# Mutating a nanobody against Hippea glutaredoxin

Target, glutaredoxin from Hippea: MKSIKELPETKGKYVLMFVSNHCPYCRQMEKLMKQIEKDYLDKGIEFYVLNISSNPEIATKYNIMSTPLTYFMNGKEVVGKEMGAVSKRAVELELEELLKAGEFIKKIKKLFGFGKG

Starting nanobody binder, numbered sequentially like the target: QVQLVESGGGLVQAGGSLRLSCGASGTFSRILFNGWYRQASGKQRELVASIHNDGSLNYADSVKGRFTISRDNAKNTVYLQMNSLKPEDTAVYYCKAEIETHFNLMFYWGQGTQVTVSS

Predicted complex (target, then binder):
């Protein structure tokens, strides 16, 4: 997982997990996400962690009221959200939904020639 | 549900002292972290002092040696002793509690108390 200090400005798919220094379940979730990342690395999903204890302005800006807090993002779109420590299966279901995000529109554009030829 | 209430703010001359209190009430398990934050007009909220359950303390550089955070676990109350106050300490002071549940750490904020330090 890549540590960051501000939300990514990407149009791609990513996971963003907010953590804090005093958070018993954050270490549990970081370990889980590192294991899962290996299974999804080649699927075009970036995995980020942002520590709000080191970046308190981010917690205020995005109203982060608990940790760990995990967002599943497609560009600016929130595809999924998990609060606290969750199971591997819960994360994998969110990632499968994230992989589907935008694929319907992309498929429609290809079928009707709206995208680049 | 947890409620935090700050008290002890007010107007004080430069060089003076104030003691802020933050009481926690409601149904909750264990407070792992208490922090005092402040927000001056037009500025972002900043951490001033914090105390963790393991006894570790943290202070902003601007208040080291002048402010002391402490906690009374029996009363679920955290204090900020502010000595040698300066006009630049003028701000709304907020207390924060981070409270453990079965699966996460929940954050609670007080409503704030104004501290004004006149020269």
């Amino acid at each position: 997982m890549k540590s960051i200090k501000e939300l990514p400005e990407t149009k791609g798919k990513y996971v963003l997990m907010f953590v804090s220094n005093h958070c018993p379940y954050c270490r549990q979730m970081e370990k889980l996400m590192k294991q899962i990342e290996k299974d999804y690395l080649d699927k075009g999903i970036e995995f980020y962690v942002l520590n709000i204890s080191s970046n308190p302005e981010i917690a205020t800006k995005y109203n982060i009221m608990s940790t760990p807090l995990t967002y599943f993002m497609n560009g600016k779109e929130v595809v999924g959200k998990e609060m606290g420590a969750v199971s591997k299966r819960a994360v994998e279901l969110e990632l499968e939904e994230l992989l589907k995000a935008g694929e319907f529109i992309k498929k429609i554009k290809k079928l009707f020639g709206f995208g680049k030829g | 549900q947890v409620q935090l209430v700050e008290s002890g703010g007010g107007l004080v001359q430069a060089g003076g002292s104030l003691r802020l209190s933050c009481g926690a009430s409601g149904t909750f398990s264990r407070i792992l972290f208490n922090g005092w934050y402040r927000q001056a007009s037009g500025k972002q909220r900043e951490l001033v002092a914090s105390i963790h359950n393991d006894g570790s303390l943290n202070y902003a550089d601007s208040v080291k040696g002048r402010f002391t955070i402490s906690r009374d676990n029996a009363k679920n109350t955290v204090y900020l002793q502010m000595n040698s106050l300066k006009p630049e300490d003028t701000a709304v002071y907020y207390c924060k509690a981070e409270i453990e549940t079965h699966f996460n750490l929940m954050f609670y904020w007080g409503q704030g108390t104004q501290v004004t330090v006149s020269s």

Every structure here is a computer model, and every binding outcome is a prediction rather than a measurement.

## 1. F33Y + H52R + F107M

Binder Phe107, in CDR3, lay against target Ile52 and Ile64 through Thr67, with a backbone hydrogen bond to Met65. Binder His52 (CDR2) touched target His22, while Phe33 (CDR1) had no steady partner. With these mutations, the target was predicted to be held far more weakly. No reliable pose emerged, leaving the cause open, and the starting design remained the baseline.

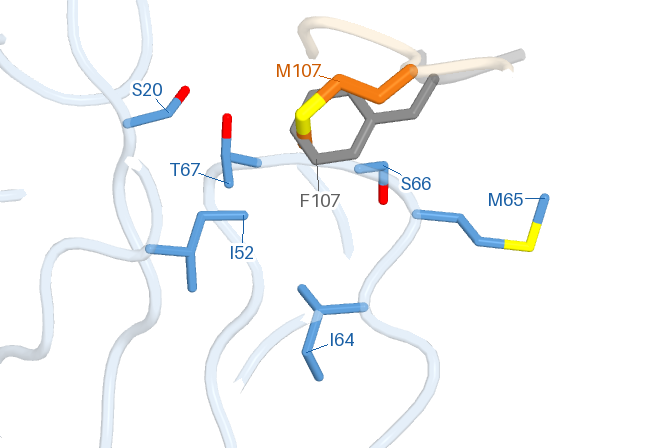
F107M near target Ile52 and Met65, with the old side chain gray, the new one orange and target residues blue. Throughout, dashed lines are the polar contacts of just the one model drawn; the description keeps to bonds found in a majority of the models.

## 2. H102R + F103L

In CDR3, binder His102 made a backbone hydrogen bond to target Tyr25, and Phe103 rested on target Met83 and Gly84. The pair of mutations was expected to leave affinity about intact and was not adopted. Arg102 lost its contact, while Leu103 shifted to Tyr25 and Ala85. Position 103 kept its backbone bond to target Ala85, which may have mattered more than its ring.

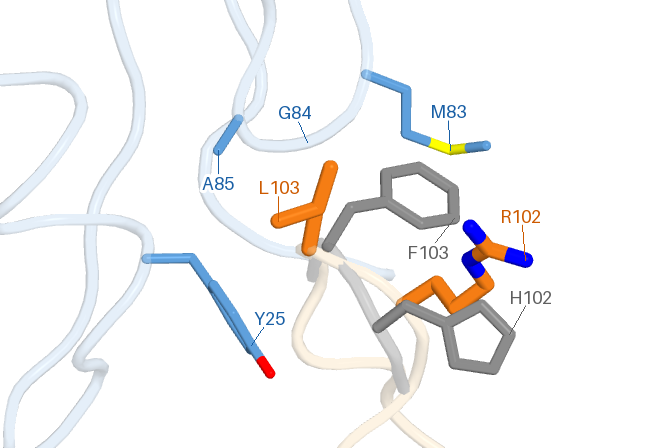
F103L + H102R beside target Tyr25, Met83 and Ala85.

## 3. F33Y + M106D + F107H

Binder Met106 only grazed target Met65 and Ser66, beside the broad contact of Phe107; Phe33 had none. This combination tended to worsen modelled binding greatly and gave no dependable pose. Putting charge and polarity beside the target's methionine and isoleucines may have been costly.

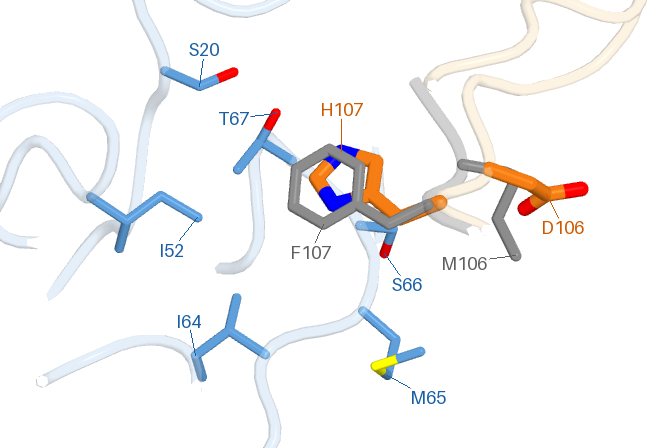
F107H + M106D, overlaid on the baseline pose, near target Ile52, Met65 and Ser66.

## 4. F103L + L105I + F107G

Binder Leu105 sat on target Cys23 and bonded through its backbone to Thr67, between the backbone bonds of Phe103 and Phe107. The variant showed sharply reduced predicted binding and could not be placed confidently. F103L had been tolerated earlier, so suspicion fell on isoleucine's branching near the backbone or glycine's missing side chain.

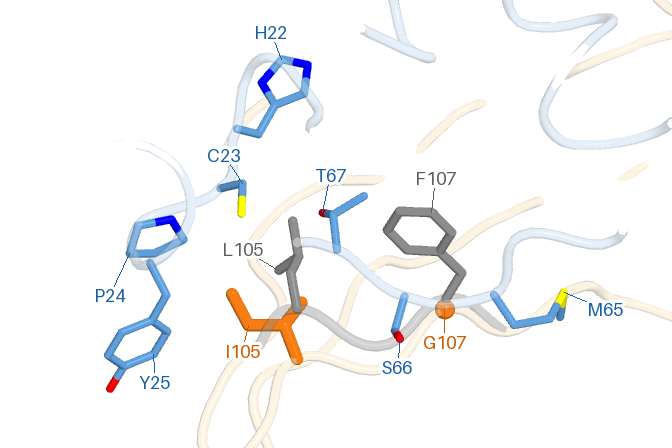
F107G + L105I, overlaid on the baseline pose, near target Cys23, Met65 and Thr67.

## 5. F33Y + H52N + L105F

Binder His52 and Leu105 touched the neighboring target residues His22 and Cys23, while Phe33 was unengaged. The variant was dropped, predicted to bind far worse. Its pose was uncertain. A rigid ring may not fit where leucine did, though either companion mutation could have been responsible.

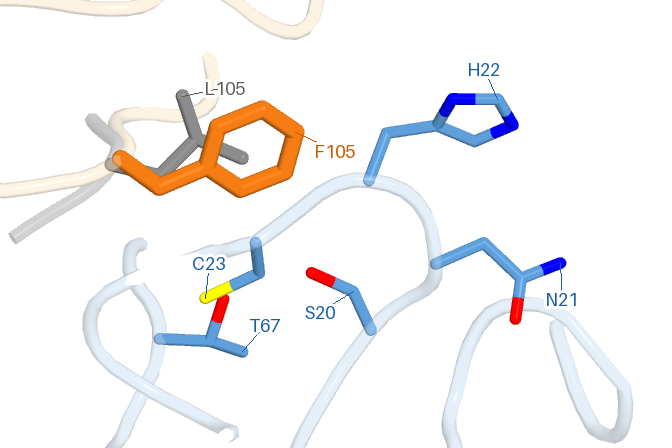
L105F near target His22, Cys23 and Thr67.

## 6. H102N + F103L

Binder His102 bonded to target Tyr25, and Phe103 covered Met83 and Gly84. With these replacements, the target was expected to be held about as tightly, so the baseline stood. Asn102 lost the bond, Leu103 again met Tyr25 and Ala85, and binder Asn104 settled against Gly84. The His102 bond appeared dispensable, at least alongside Leu103.

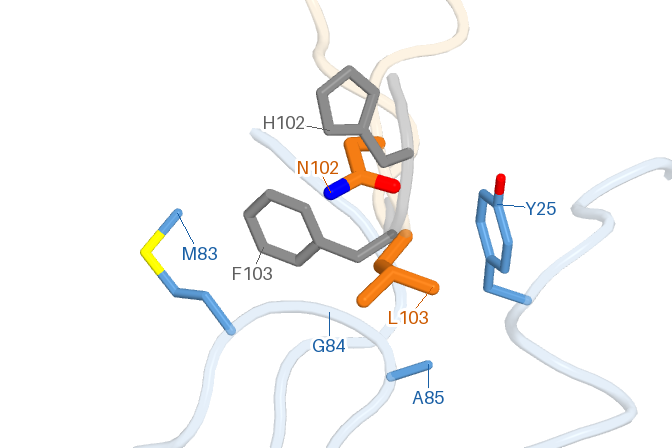
F103L + H102N beside target Tyr25, Gly84 and Ala85.

## 7. F33S + F103L + L105F + F107M

Binder Phe103, Leu105 and Phe107 supplied backbone bonds to target Ala85, Thr67 and Met65, respectively; Phe33 lacked a partner. Changing all four was expected to lower affinity drastically. No trustworthy pose formed, as in the earlier variants carrying L105F or F107M, but neither mutation was isolated.

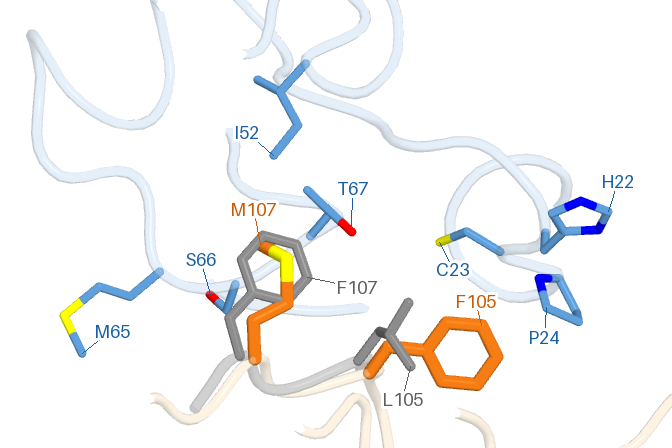
L105F + F107M near target Cys23, Met65 and Thr67.

## 8. F33W + E98Y + T101M

Binder Phe33 and Glu98 (CDR3) had no steady contacts, and Thr101 merely brushed target Tyr25. These substitutions made modelled binding much worse, with no convincing pose. All three added bulk, which may have crowded the interface or reshaped the loops.

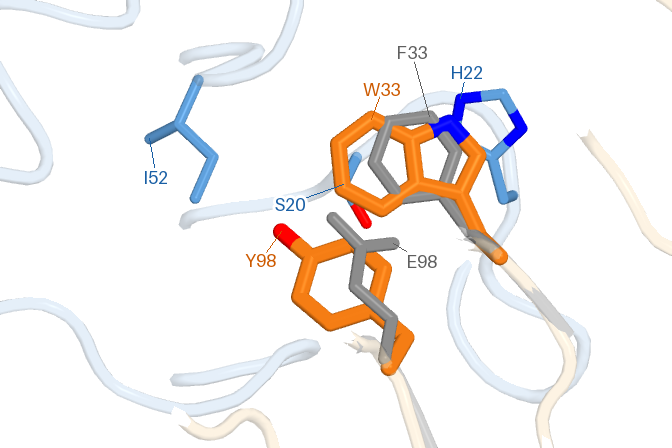
E98Y + F33W, overlaid on the baseline pose, near target Ser20, His22 and Ile52.

## 9. H52T + T101G

Binder His52 leaned on target His22, and Thr101 skimmed Tyr25. The variant showed improved predicted binding and became the baseline. The smaller Thr52 and Gly101 kept those contacts. Binder Phe103 gained Tyr25, while framework Trp109 left target Met65. Glycine may have let CDR3 bend more favorably, although threonine could equally deserve the credit.

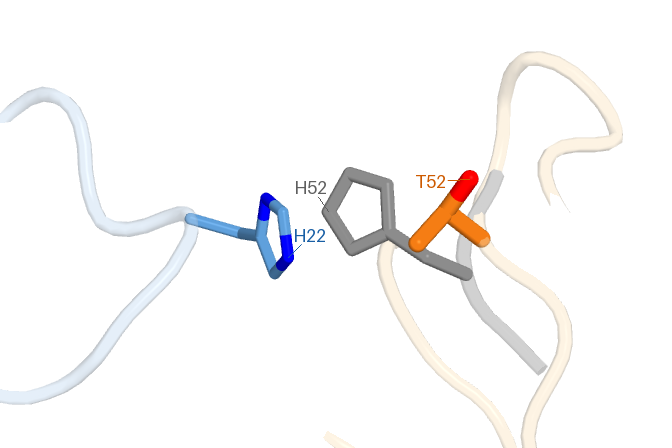
H52T beside target His22.

## 10. L105Y + M106L

Binder Leu105 engaged target Cys23 and Thr67, while Met106 lightly touched Met65 and Ser66. This variant was discarded, its predicted binding far worse and its pose unresolved. Every replacement of Leu105 had now accompanied a lost pose, suggesting a site particular about leucine's shape.

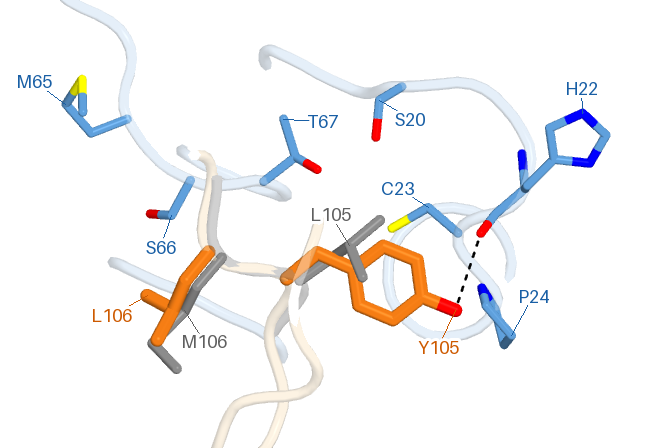
L105Y + M106L near target Cys23, Ser66 and Thr67.

## 11. L32M + N104M + F107L

Binder Leu32 (CDR1) had no steady partner, Asn104 hovered near target Gly84 and its surroundings, and Phe107 spanned Ile52 and Met65 through Thr67. With these mutations, the target was predicted to be held more tightly, and the variant became the baseline.

Met32 remained unengaged, but Met104 settled on target Met83 and Gly84, plausibly adding hydrophobic contact that asparagine could not. Leu107 covered only Met65 and Ser66 yet preserved the backbone bond. Binder framework Tyr37 also reached target Pro56, perhaps because the smaller leucine allowed a closer approach.

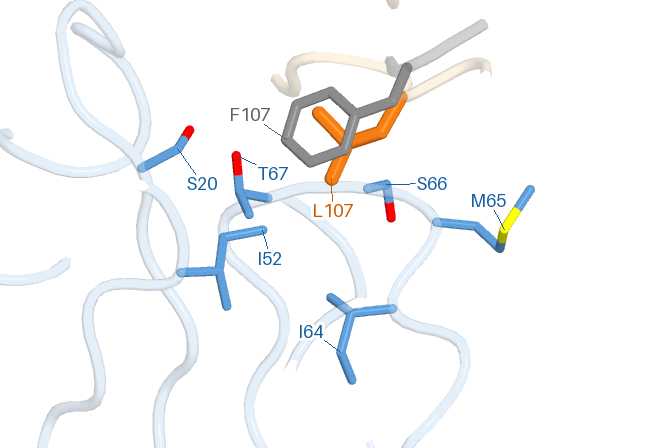
F107L near target Ile52, Met65 and Ser66.

## 12. E100Q + G101L + F103P + L107A

Binder Glu100 lay against target Tyr25 and hydrogen-bonded to it, with Gly101 close by. Phe103 touched Tyr25 and Ala85, and Leu107 touched Met65 and Ser66. The mutations were expected to lower affinity greatly.

Gln100 kept its contacts and both backbone bonds survived, but Leu101 and Pro103 missed Tyr25, and Ala107 lost Ser66. Binder Tyr37 and Gln44 also left target Pro56 and Glu57. New contacts from binder His102 and Met106 apparently could not compensate.

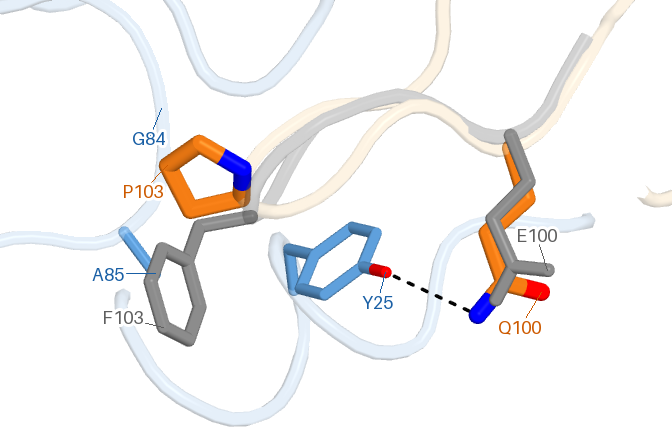
F103P + E100Q beside target Tyr25, Gly84 and Ala85.

## 13. N58E + F103G

Binder Asn58 (CDR2) had no steady contact, whereas Phe103 touched target Tyr25 and Ala85. This pair tended to leave modelled binding alone and was not carried forward. Glu58 found no partner, and Gly103 retained only the backbone bond to Ala85. Losing the whole ring at no apparent cost suggested that this position worked mainly through its backbone.

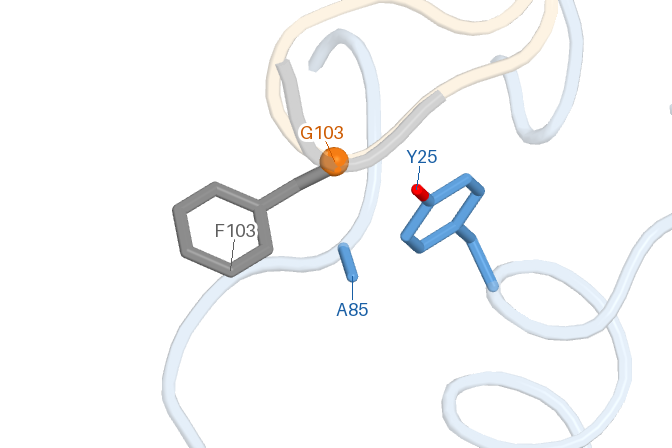
F103G beside target Tyr25 and Ala85.

## 14. E98D + M104S + L107F

Binder Glu98 grazed target Ser20, Asn21 and Ser53, Met104 rested on Met83 and Gly84, and Leu107 on Met65 and Ser66. The variant showed reduced predicted binding. Asp98 lost contact, and Ser104 made only glancing ones. Phe107 regained Ile52 and Thr67, but binder Tyr37 left Pro56. The ring's wider reach apparently did not offset these losses.

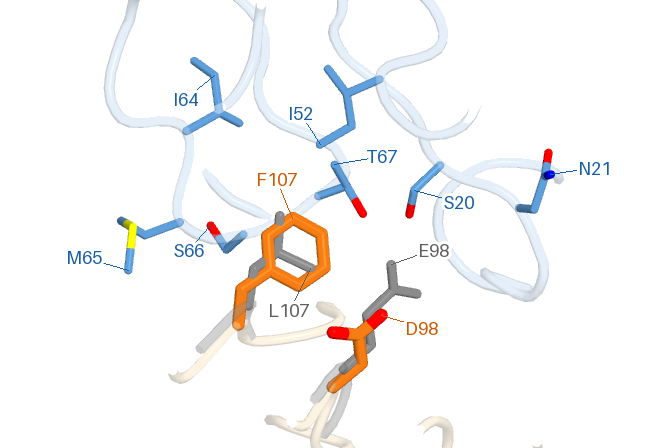
L107F + E98D near target Ser20, Ile52 and Met65.

## 15. E100W + L107V

Binder Glu100 hydrogen-bonded to target Tyr25, and Leu107 covered Met65 and Ser66. The variant was rejected, predicted to bind far worse. Trp100 lay against Pro24 and Tyr25 without the hydrogen bond, while Val107 kept Met65 but ceded Ser66 to binder Met106. The missing polar bond, valine's shorter reach, or both could explain the loss.

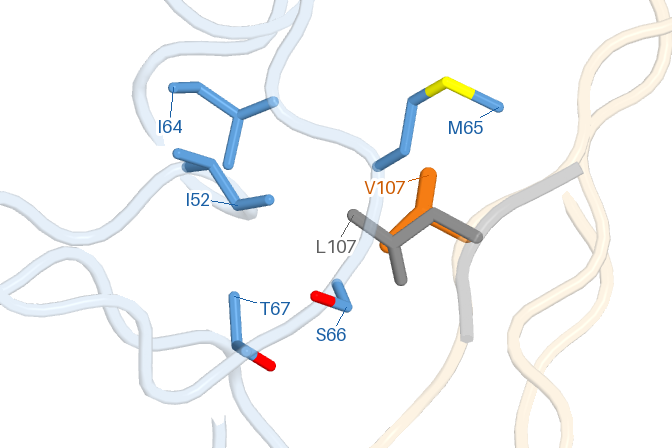
L107V near target Met65 and Ser66.

## 16. T52I + E100M + G101Y + F103K

Binder Thr52 touched target His22, while Glu100, Gly101 and Phe103 gathered around Tyr25. With these changes, the target was expected to be held more weakly. Ile52 and Lys103 preserved their predecessors' contacts, and Tyr101 made none. Met100 touched Pro24 and Tyr25 but lost the hydrogen bond, a plausible cost. Binder Tyr37 and Leu107 also slipped off target Pro56 and Ser66, respectively.

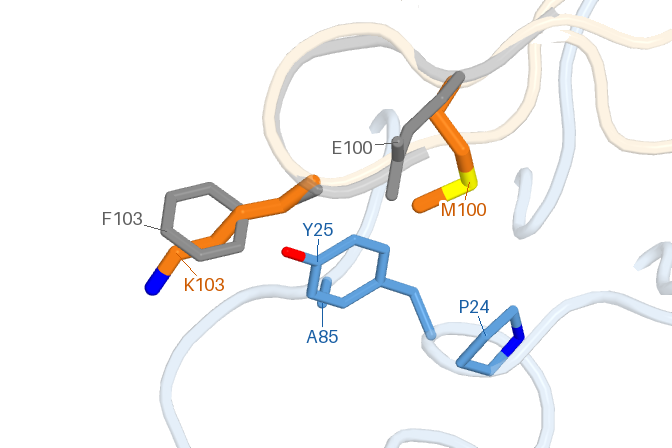
F103K + E100M beside target Pro24, Tyr25 and Ala85.

## 17. F33V + N53D + E98D + F103G

Binder Phe33 and Asn53 (CDR2) lacked steady partners, Glu98 skimmed target Ser20 and nearby residues, and Phe103 touched Tyr25 and Ala85. These mutations were expected to raise affinity, and the variant became the baseline.

Val33 now pressed on target His22, Asp53 hydrogen-bonded to it, and binder Met32 reached both His22 and Pro24. Asp98 only brushed Ser20, and Gly103 kept its backbone bond. The likeliest gain was around His22, where compact valine may have made room and aspartate offered a good acceptor for the histidine ring.

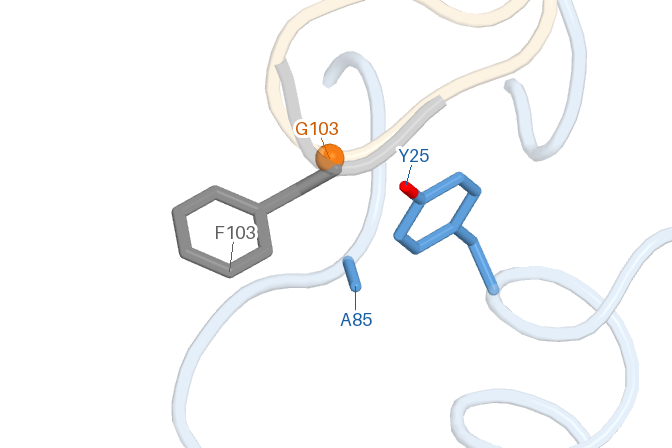
F103G beside target Tyr25 and Ala85.

## 18. V33P + G101R + L107F

Binder Val33 touched target His22, Gly101 grazed Tyr25, and Leu107 lay on Met65 and Ser66. This combination worsened modelled binding substantially and was not kept. Phe107 recovered Ile52 and Thr67, but Pro33 and Arg101 had no steady partners. Binder Met32 and Asp53 also lost His22, suggesting that proline's constrained backbone disturbed that cluster.

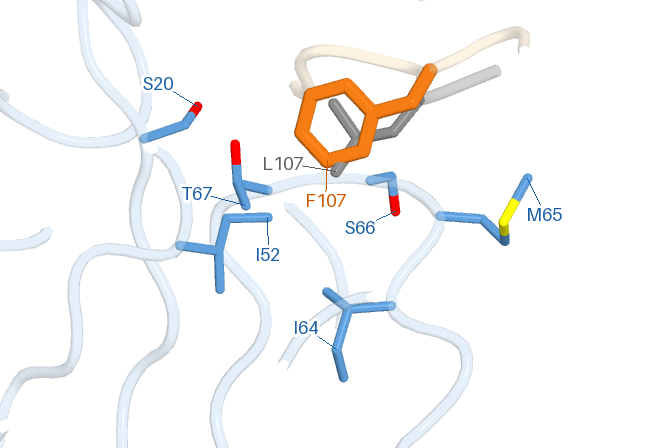
L107F near target Ile52, Met65 and Thr67.

## What the target wants from a binder

The best design was variant 17, which combined the mutations of variants 9, 11 and 17 and was predicted to bind far better than the start, with a confidently modelled interface.

Final sequence: QVQLVESGGGLVQAGGSLRLSCGASGTFSRIMVNGWYRQASGKQRELVASITDDGSLNYADSVKGRFTISRDNAKNTVYLQMNSLKPEDTAVYYCKADIEGHGMLMLYWGQGTQVTVSS

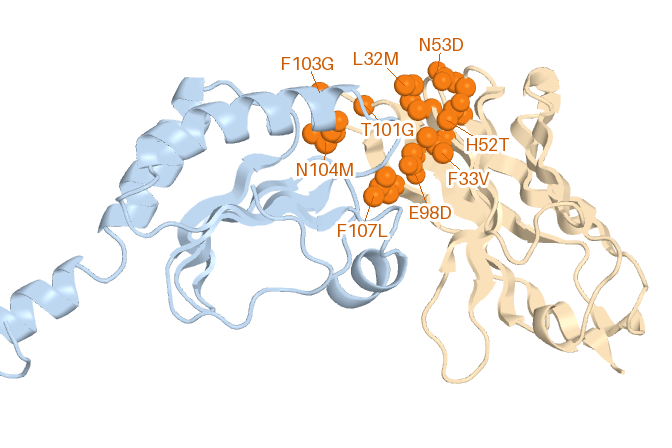
The final complex, with the target pale blue, the binder pale orange and side chains that differ from the start as orange spheres.

The predictions favored a CDR3 whose backbone at 103, 105 and 107 bonded to target Ala85, Thr67 and Met65. Glycine sufficed at 103. Leucine was preferred at 105, against target Cys23 and Tyr25, and at 107, against Met65 and Ser66. Hydrophobic Met104 suited target Met83 and Gly84, while Glu100 supplied a hydrogen bond to Tyr25.

Around target His22, the models favored flexible Met32, compact Val33 and Thr52, and the hydrogen-bond acceptor Asp53. Binder framework residues Tyr37, Gln44 and Trp109 completed the interface against target Pro56, Glu57 and Thr60.

The predictions argued against replacing Leu105, shrinking Leu107 or restoring its ring, putting bulk at 101 or hydrophobic residues at 100, and placing larger aromatics or proline at 33. Because mutations always came in groups, these preferences remain inferences from combinations.